# Side-chain chemistry at a minibinder interface with a YbjN domain protein

The site on this YbjN domain-containing protein from *Rhodopirellula baltica* mixes aromatic and aliphatic side chains with acidic ones, across helices and strands. A binder must cover the nonpolar surface without leaving polar groups unpaired.

Target: MEPFVPAIWNVLHDGGIQRIEGTIPGDIHVHVSIEYLRERFGDEGDTIIVTLFDCDVFSHRLNNAEHAVSDLTAIANESLTILSTEMEGPLCRVFTGVGVLEVRCDGGAISLDSGRNVSLEELISVAEAYLDEWELRSKSSR

Starting binder: SIEEVFEEVEHDLNMMLARFALTPNSGRIIRDFYEESGYEDRVEEFFEEHGGDFTEEEFDEFYDDLMDDLWDELEELVEEQ

This is the structural model for those sequences.
Amino acid sequence: MEPFVPAIWNVLHDGGIQRIEGTIPGDIHVHVSIEYLRERFGDEGDTIIVTLFDCDVFSHRLNNAEHAVSDLTAIANESLTILSTEMEGPLCRVFTGVGVLEVRCDGGAISLDSGRNVSLEELISVAEAYLDEWELRSKSSR
Amino acid sequence: SIEEVFEEVEHDLNMMLARFALTPNSGRIIRDFYEESGYEDRVEEFFEEHGGDFTEEEFDEFYDDLMDDLWDELEELVEEQ
């Protein structure tokens, strides 16, 4: 069974991290730009927000770097793309293509930048609907 | 340009993988697929063979073949799970 927090990152595959608010240790709010999902909710706005509860690890290491970066503003300025996750014990490792974002927290929640709460099940359902449509368009344009 | 083609391939590859990303335990396999797919080499070979001197039809055929191969590779990897 996949833990809830990795599942949140997985459904946001191809999303861009635009802004990160909060403190370490503490609650973190990650603003993700993922237009093809966000636009399907209809609410005014352009981001999906991942709230991570009681984080004590939030850092990014570029593939060739000796040291990880933990400054939230610096991480957000990298404009990272969410690709995939794996768990290493209690540590959620988010592969970004150019590096690995490491997160350890006590759970998470999803909302829109409009203030609307979204369940993981709802977000997955919206993602699946879009992907069905995308696959049909891609196959017929070939 | 070759950079524009890389961006297009990478975007579509990300979309292709997005469905698989929704499944449990997909992360390591997605990472391995990105690293082992060989799409970068395929794009470079296309450009070397044609330079910047190819028709839309030549590119579309290449692109369709590439995507079909990548879909087949992903399906095979998923079946191994």
């Amino acid at each position: 069974m996949e833990p809830f927090v990795p599942a949140i990152w997985n459904v946001l595959h191809d999303g861009g991290i635009q802004r990160i608010e909060g403190t370490i240790p503490g609650d973190i709010h990650v603003h993700v730009s993922i237009e093809y999902l966000r636009e399907r909710f209809g609410d005014e706005g352009d981001t999906i927000i991942v709230t991570l509860f009681d984080c004590d690890v939030f850092s990014h290491r570029l593939n060739n770097a000796e040291h990880a970066v933990s400054d939230l503003t610096a991480i957000a300025n990298e404009s990272l793309t969410i690709l995939s996750t794996e768990m290493e014990g209690p540590l959620c490792r988010v592969f970004t293509g150019v590096g690995v974002l490491e997160v350890r927290c006590d759970g998470g929640a999803i909302s829109l930048d409009s203030g609307r709460n979204v369940s993981l099940e709802e977000l997955i359902s919206v993602a699946e609907a879009y992907l069905d449509e995308w696959e049909l368009r891609s196959k017929s344009s070939r | 340009s070759i950079e524009e083609v890389f961006e297009e391939v990478e975007h579509d590859l990300n979309m292709m993988l997005a469905r698989f990303a929704l499944t449990p335990n997909s992360g390591r396999i997605i990472r391995d697929f990105y690293e082992e797919s060989g799409y970068e080499d395929r794009v470079e070979e296309f450009f070397e063979e044609h330079g910047g001197d190819f028709t839309e039809e030549e590119f579309d055929e290449f692109y369709d073949d590439l995507m079909d191969d990548l879909w087949d590779e992903l399906e095979e990897l998923v079946e191994e799970q």

All structures and binding effects described here came from computational prediction, not from experiments. Each mutant was built from, and compared with, the best design so far, the incumbent. Residues belong to the binder unless marked as the target's.

## The first helix and adjoining loop

In H11Y/R19D/T23E/I30V, His11 had grazed target Asp14, Thr23 target Glu2 and Asn10, and Ile30 target Leu83 and Ser84. Arg19 had contacted target Leu131 and formed salt bridges with Asp132 and Glu135. Predicted affinity was much higher, and this mutant became the incumbent. Tyr11 hydrogen-bonded to target Tyr130 and Arg137 and lay against Trp134, while Val30 settled onto target Leu83 and Ser84. These gains may have outweighed the lost salt bridges.

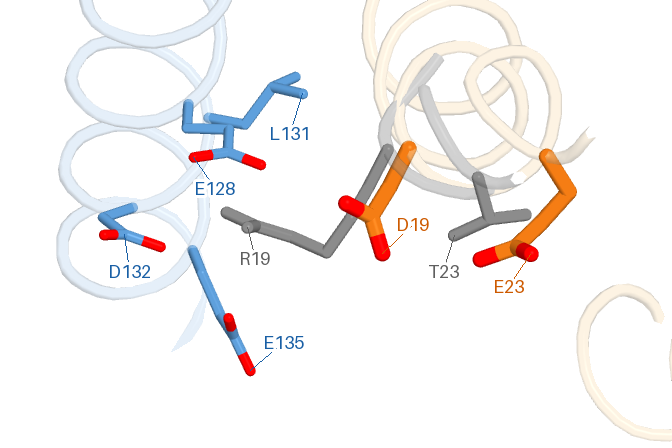
R19D and T23E near target Leu131, Asp132 and Glu135, with old side chains gray, new ones orange and target residues blue. Throughout, dashed lines are the polar contacts of just the one model drawn; only those that persist from model to model count as bonds in the text.

L17R/L22F/E35S replaced Leu22, which rested on target Val11, along with Leu17 and Glu35, which brushed target His13 and Asn63/Gly97, respectively. Predicted affinity fell sharply, and no reliable complex emerged. An aromatic ring may be too bulky at position 22.

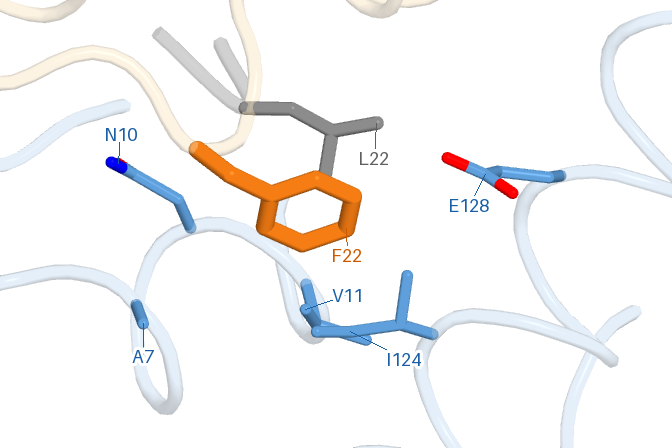
L22F beside target Asn10, Val11 and Ile124.

N14K/L17G/A18Q/G27V altered Asn14, hydrogen-bonded to target His13 and Asp14; Leu17 and Ala18, both beside target His13; and Gly27, backbone-paired with target Thr85. The set was computed to be strongly unfavorable, and its placement was uncertain. Enlarging Ala18 and Gly27 could have crowded close contacts.

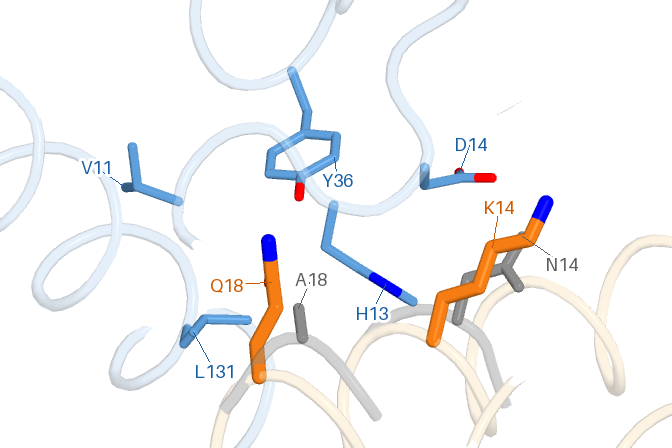
A18Q and N14K overlaid on the incumbent's pose, near target His13, Asp14 and Leu131.

## Contacts around target Ser84 and His13

Before E23I/S26T/Y63K, Glu23 skimmed target Asn10 and Ser84, Ser26 hydrogen-bonded to target Ser84 and Thr85, and Tyr63 lay against target Arg142. Predicted affinity decreased. Thr26 kept neither hydrogen bond, perhaps because of its added methyl group, and Lys63 had no lasting contact.

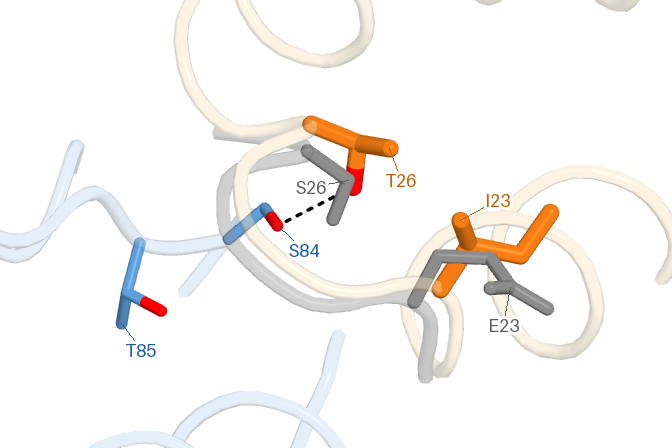
S26T and E23I with target Ser84 and Thr85.

Y11N/L17G/A21L/D64T changed Tyr11, with its bonds to target Tyr130 and Arg137; Leu17 and Ala21, beside target His13; and Asp64, paired with target Arg142. The combination was expected to reduce affinity greatly and gave no dependable pose. Leucine may not fit where the Ala21 backbone had bonded to target Asn10 and Ser84.

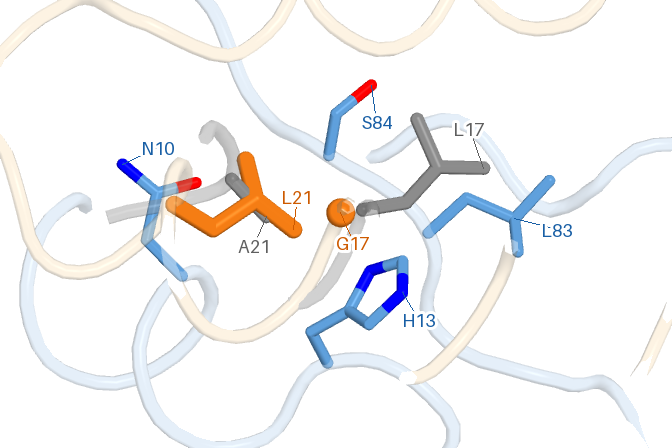
A21L and L17G near target Asn10, His13 and Ser84.

In L17F/A18G/Y63F/D64A, Leu17 had grazed target His13, Ala18 had sat against target His13 and Leu131, and Tyr63 and Asp64 had engaged target Arg142. Predicted affinity was far lower, with the binder's position unresolved. Glycine removes a packing methyl group and tends to destabilize helices, which may have contributed.

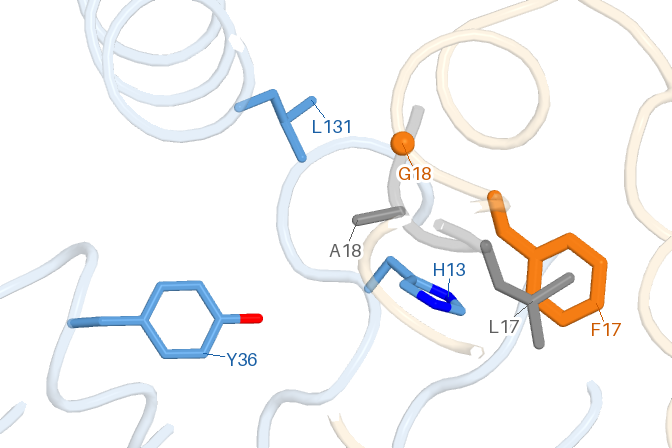
A18G and L17F near target His13, Tyr36 and Leu131.

## The Leu131 helix and its surroundings

E7Y/D19R/D53N changed Asp19, marginally in contact with target Leu131, and two residues with no persistent target contact. Predicted affinity increased, making this the incumbent. Arg19 again lay along target Leu131 and paired with Asp132 and Glu135. Trp71 reached target Trp134, although Tyr11 kept only its bond to target Tyr130. Since Tyr7 and Asn53 stayed clear of the target, restored charge pairing was the likeliest cause.

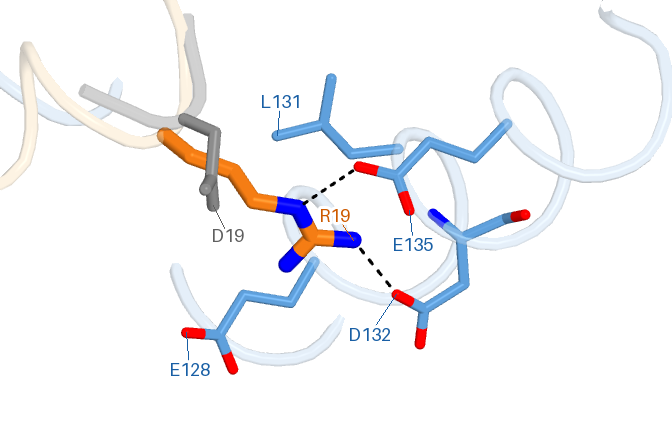
D19R beside target Glu128, Leu131, Asp132 and Glu135.

N14K/L17G/A21I/S26I replaced Asn14, Leu17 and Ala21, all around target His13, and Ser26, bonded to target Ser84 and Thr85. The mutations were computed to be highly unfavorable, and no trustworthy pose resulted. Isoleucine lacks serine's hydroxyl and could crowd position 21, but the recurring N14K and L17G were also suspect.

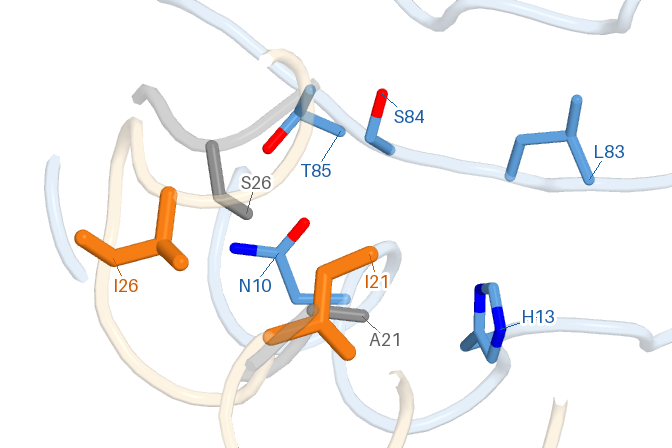
A21I and S26I near target His13, Ser84 and Thr85.

Y11F/A18E/S26D/D68E affected the hydrogen bonds from Tyr11 to target Tyr130 and from Ser26 to target Ser84 and Thr85, Ala18's packing on target His13 and Leu131, and Asp68's slight contact with target Arg142. Predicted affinity dropped steeply. Phe11, lacking the hydroxyl, lost its bond; Glu18 placed charge against target Leu131; and Asp26 approached the like-charged target Glu86. Each could have been costly.

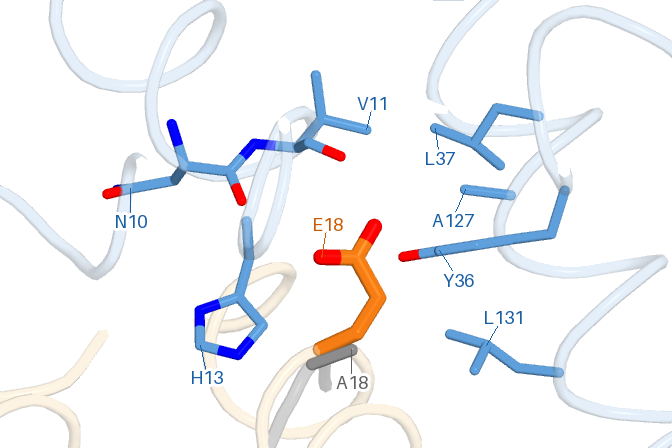
A18E among target His13, Tyr36 and Leu131.

In N14D/R31I/Y34L/E75R, Asn14 had bonded to target His13 and Asp14, Arg31 had covered target Leu83 and Phe95, and Tyr34 target Leu83; Glu75 had no stable contact. Predicted affinity was much lower. The new Asp14 faced the target's own Asp14, suggesting repulsion in place of a hydrogen bond, and the smaller Ile31 and Leu34 largely withdrew from target Leu83.

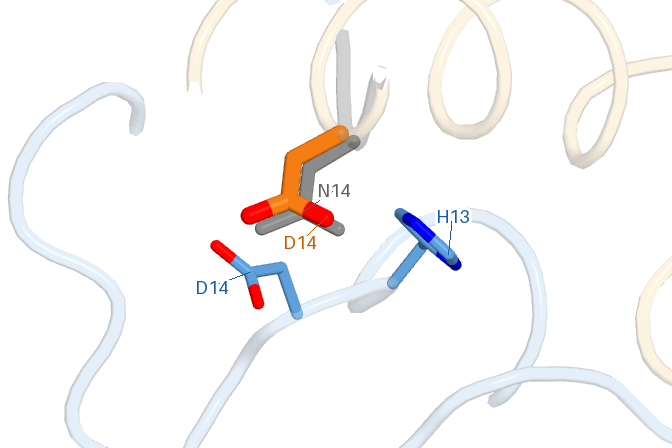
N14D beside target His13 and Asp14.

## The aromatic patch and its neighbors

M15F/V30A/R31I altered Met15, nestled among target Tyr36, Tyr130, Leu131 and Trp134; Val30, on target Leu83 and Ser84; and Arg31, on target Leu83 and Phe95. A large decrease in affinity was predicted, without a well-defined complex. A rigid ring may fit this patch less well than flexible methionine.

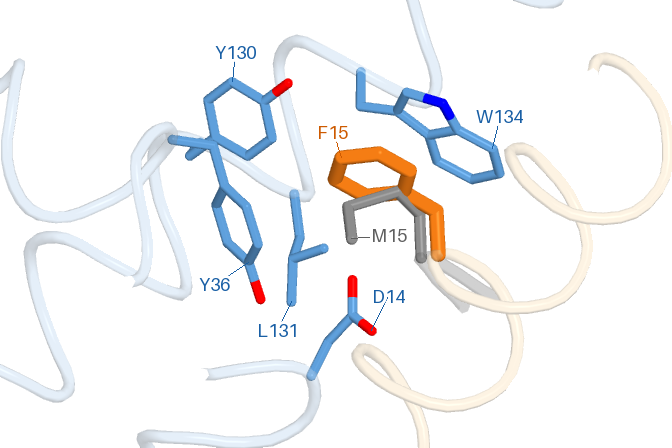
M15F among target Tyr36, Tyr130, Leu131 and Trp134.

D12M/L22Y/D64K/D72Y replaced Asp12, hydrogen-bonded to target Trp134, Leu22, on target Val11, and two aspartates then lacking steady contacts. These changes were expected to reduce affinity severely, and the binding mode was unresolved. Possible causes included the loss of Asp12's carboxylate and, again, a ring at position 22.

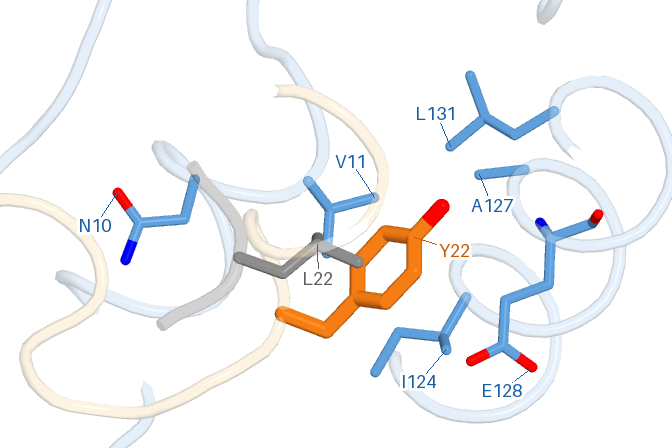
L22Y near target Val11, Ile124 and Leu131.

## The turn and target residues 84–87

Before D12E/G27V/D60E, Asp12 bonded to target Trp134, Gly27 paired with the target Thr85 backbone, and Asp60 made no lasting contact. The mutant was computed to be very unfavorable. Glu12 preserved its bond, whereas Val27 pressed against target Ser84, Glu86 and Phe95 and lost the backbone pairing. The added bulk probably obstructed close approach to the strand.

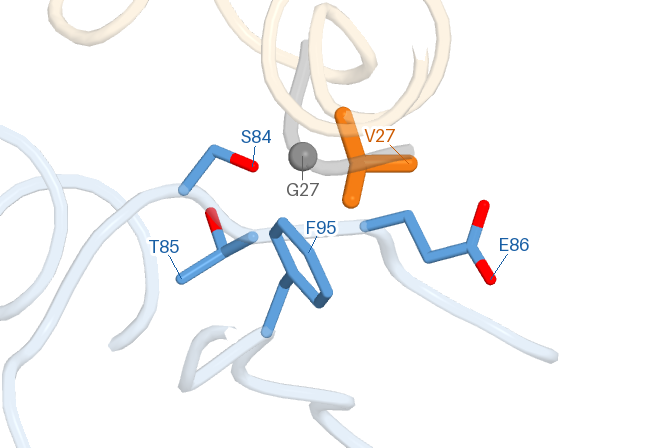
G27V beside target Ser84, Thr85, Glu86 and Phe95.

Y11M/R19P/N25Q/E75L changed Tyr11, bonded to target Tyr130; Arg19, paired with target Asp132 and Glu135; Asn25, touching target Glu86 and Met87; and the noncontacting Glu75. Predicted affinity decreased greatly. Gln25 retained its predecessor's contacts, but Met11 disengaged and Pro19 kept only target Leu131. Lost polar bonds and proline's strain on the helix were plausible causes.

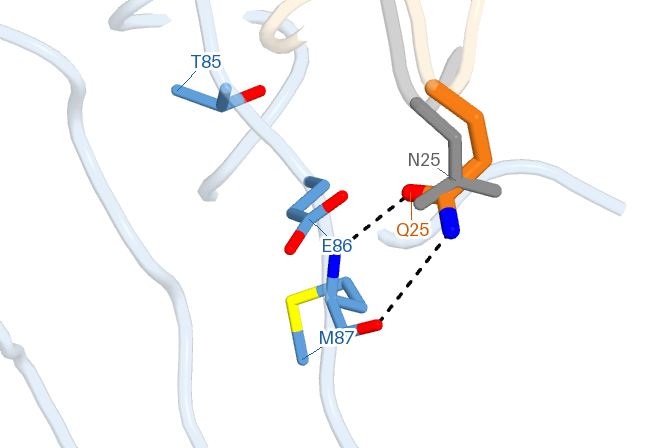
N25Q near target Thr85, Glu86 and Met87.

## The surface around target Trp134

In M15F/V30I/W71F, Met15 had occupied the aromatic patch, Val30 had contacted target Leu83 and Ser84, and Trp71 target Trp134. Predicted affinity was far lower, and the binder could not be placed reliably. Because the starting design had accommodated Ile30, suspicion fell mainly on the recurring Phe15, although Phe71 could not be excluded.

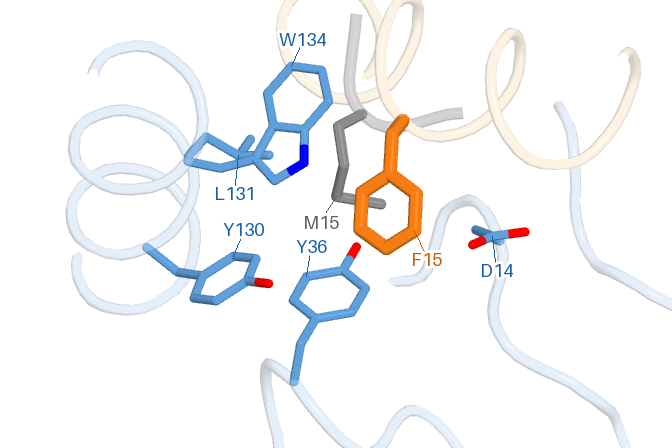
M15F with target Asp14, Tyr36, Tyr130 and Trp134.

D12L/L17N/R19Y removed Asp12, bonded to target Trp134; Leu17, at the edge of target His13; and Arg19, paired with target Asp132 and Glu135. The set was expected to reduce affinity sharply and produced no credible arrangement. Leucine cannot supply that hydrogen bond, nor tyrosine those salt bridges, which may explain the result.

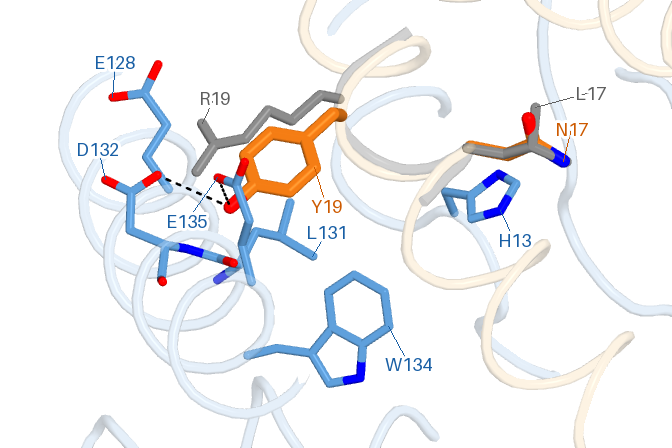
R19Y and L17N near target His13, Asp132 and Glu135.

In N14Q/M16I/E23I/F54P, Asn14 had bonded to target His13 and Asp14, Met16 had grazed target Trp134, and Glu23 target Asn10 and Ser84; Phe54 had no steady contact. Predicted affinity was higher, and the mutant was retained. Gln14 gave up the bond to target Asp14 but added one to His13, and Ile16 packed against target Trp134. Either may have helped, as Ile23 and Pro54 stayed off the target.

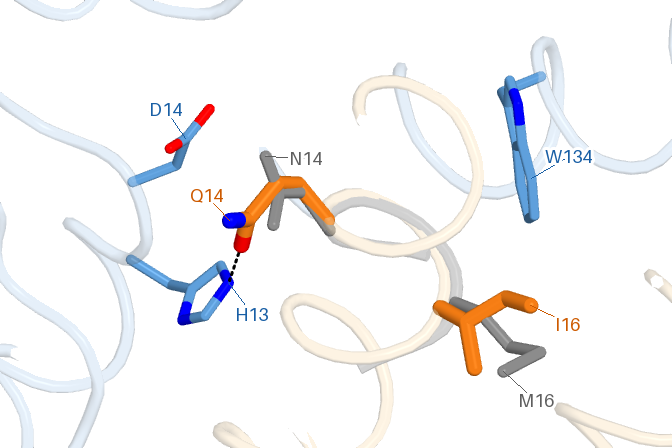
N14Q and M16I beside target His13, Asp14 and Trp134.

## Requirements of the site

This last mutant was the best overall, with a confidently modelled interface and much higher predicted affinity than the start. It carried E7Y/H11Y/N14Q/M16I/T23I/I30V/D53N/F54P.

Final binder: SIEEVFYEVEYDLQMILARFALIPNSGRIVRDFYEESGYEDRVEEFFEEHGGNPTEEEFDEFYDDLMDDLWDELEELVEEQ

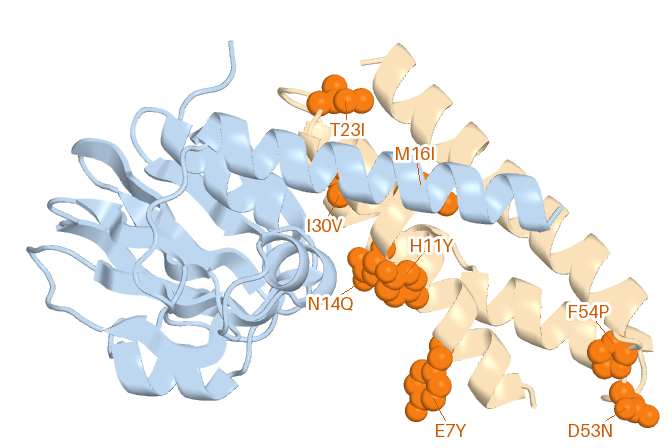
The final complex, with the target pale blue, the binder pale orange and side chains differing from the start as orange spheres.

Because mutations came in groups, individual preferences remain inferences. The predictions favor an interface carried by the first helix: flexible Met15 in the aromatic patch, aliphatic Ile16 on target Trp134 and Leu22 on target Val11, and Leu17 and small Ala18 by target His13. Around these, they favor Tyr11's hydroxyl for target Tyr130, a carboxylate at 12 for target Trp134, a neutral amide at 14, and Arg19 for target Asp132 and Glu135.

Along the target's strands, they favor small residues at 21 and 26, glycine at 27 and valine at 30, with Arg31 and Tyr34 covering target Phe95 and Leu83. They argue against rings at 15 or 22, bulk at 18, 21 or 27, glycine or proline in the first helix's contact face, and acidic side chains facing target Asp14 or Glu86.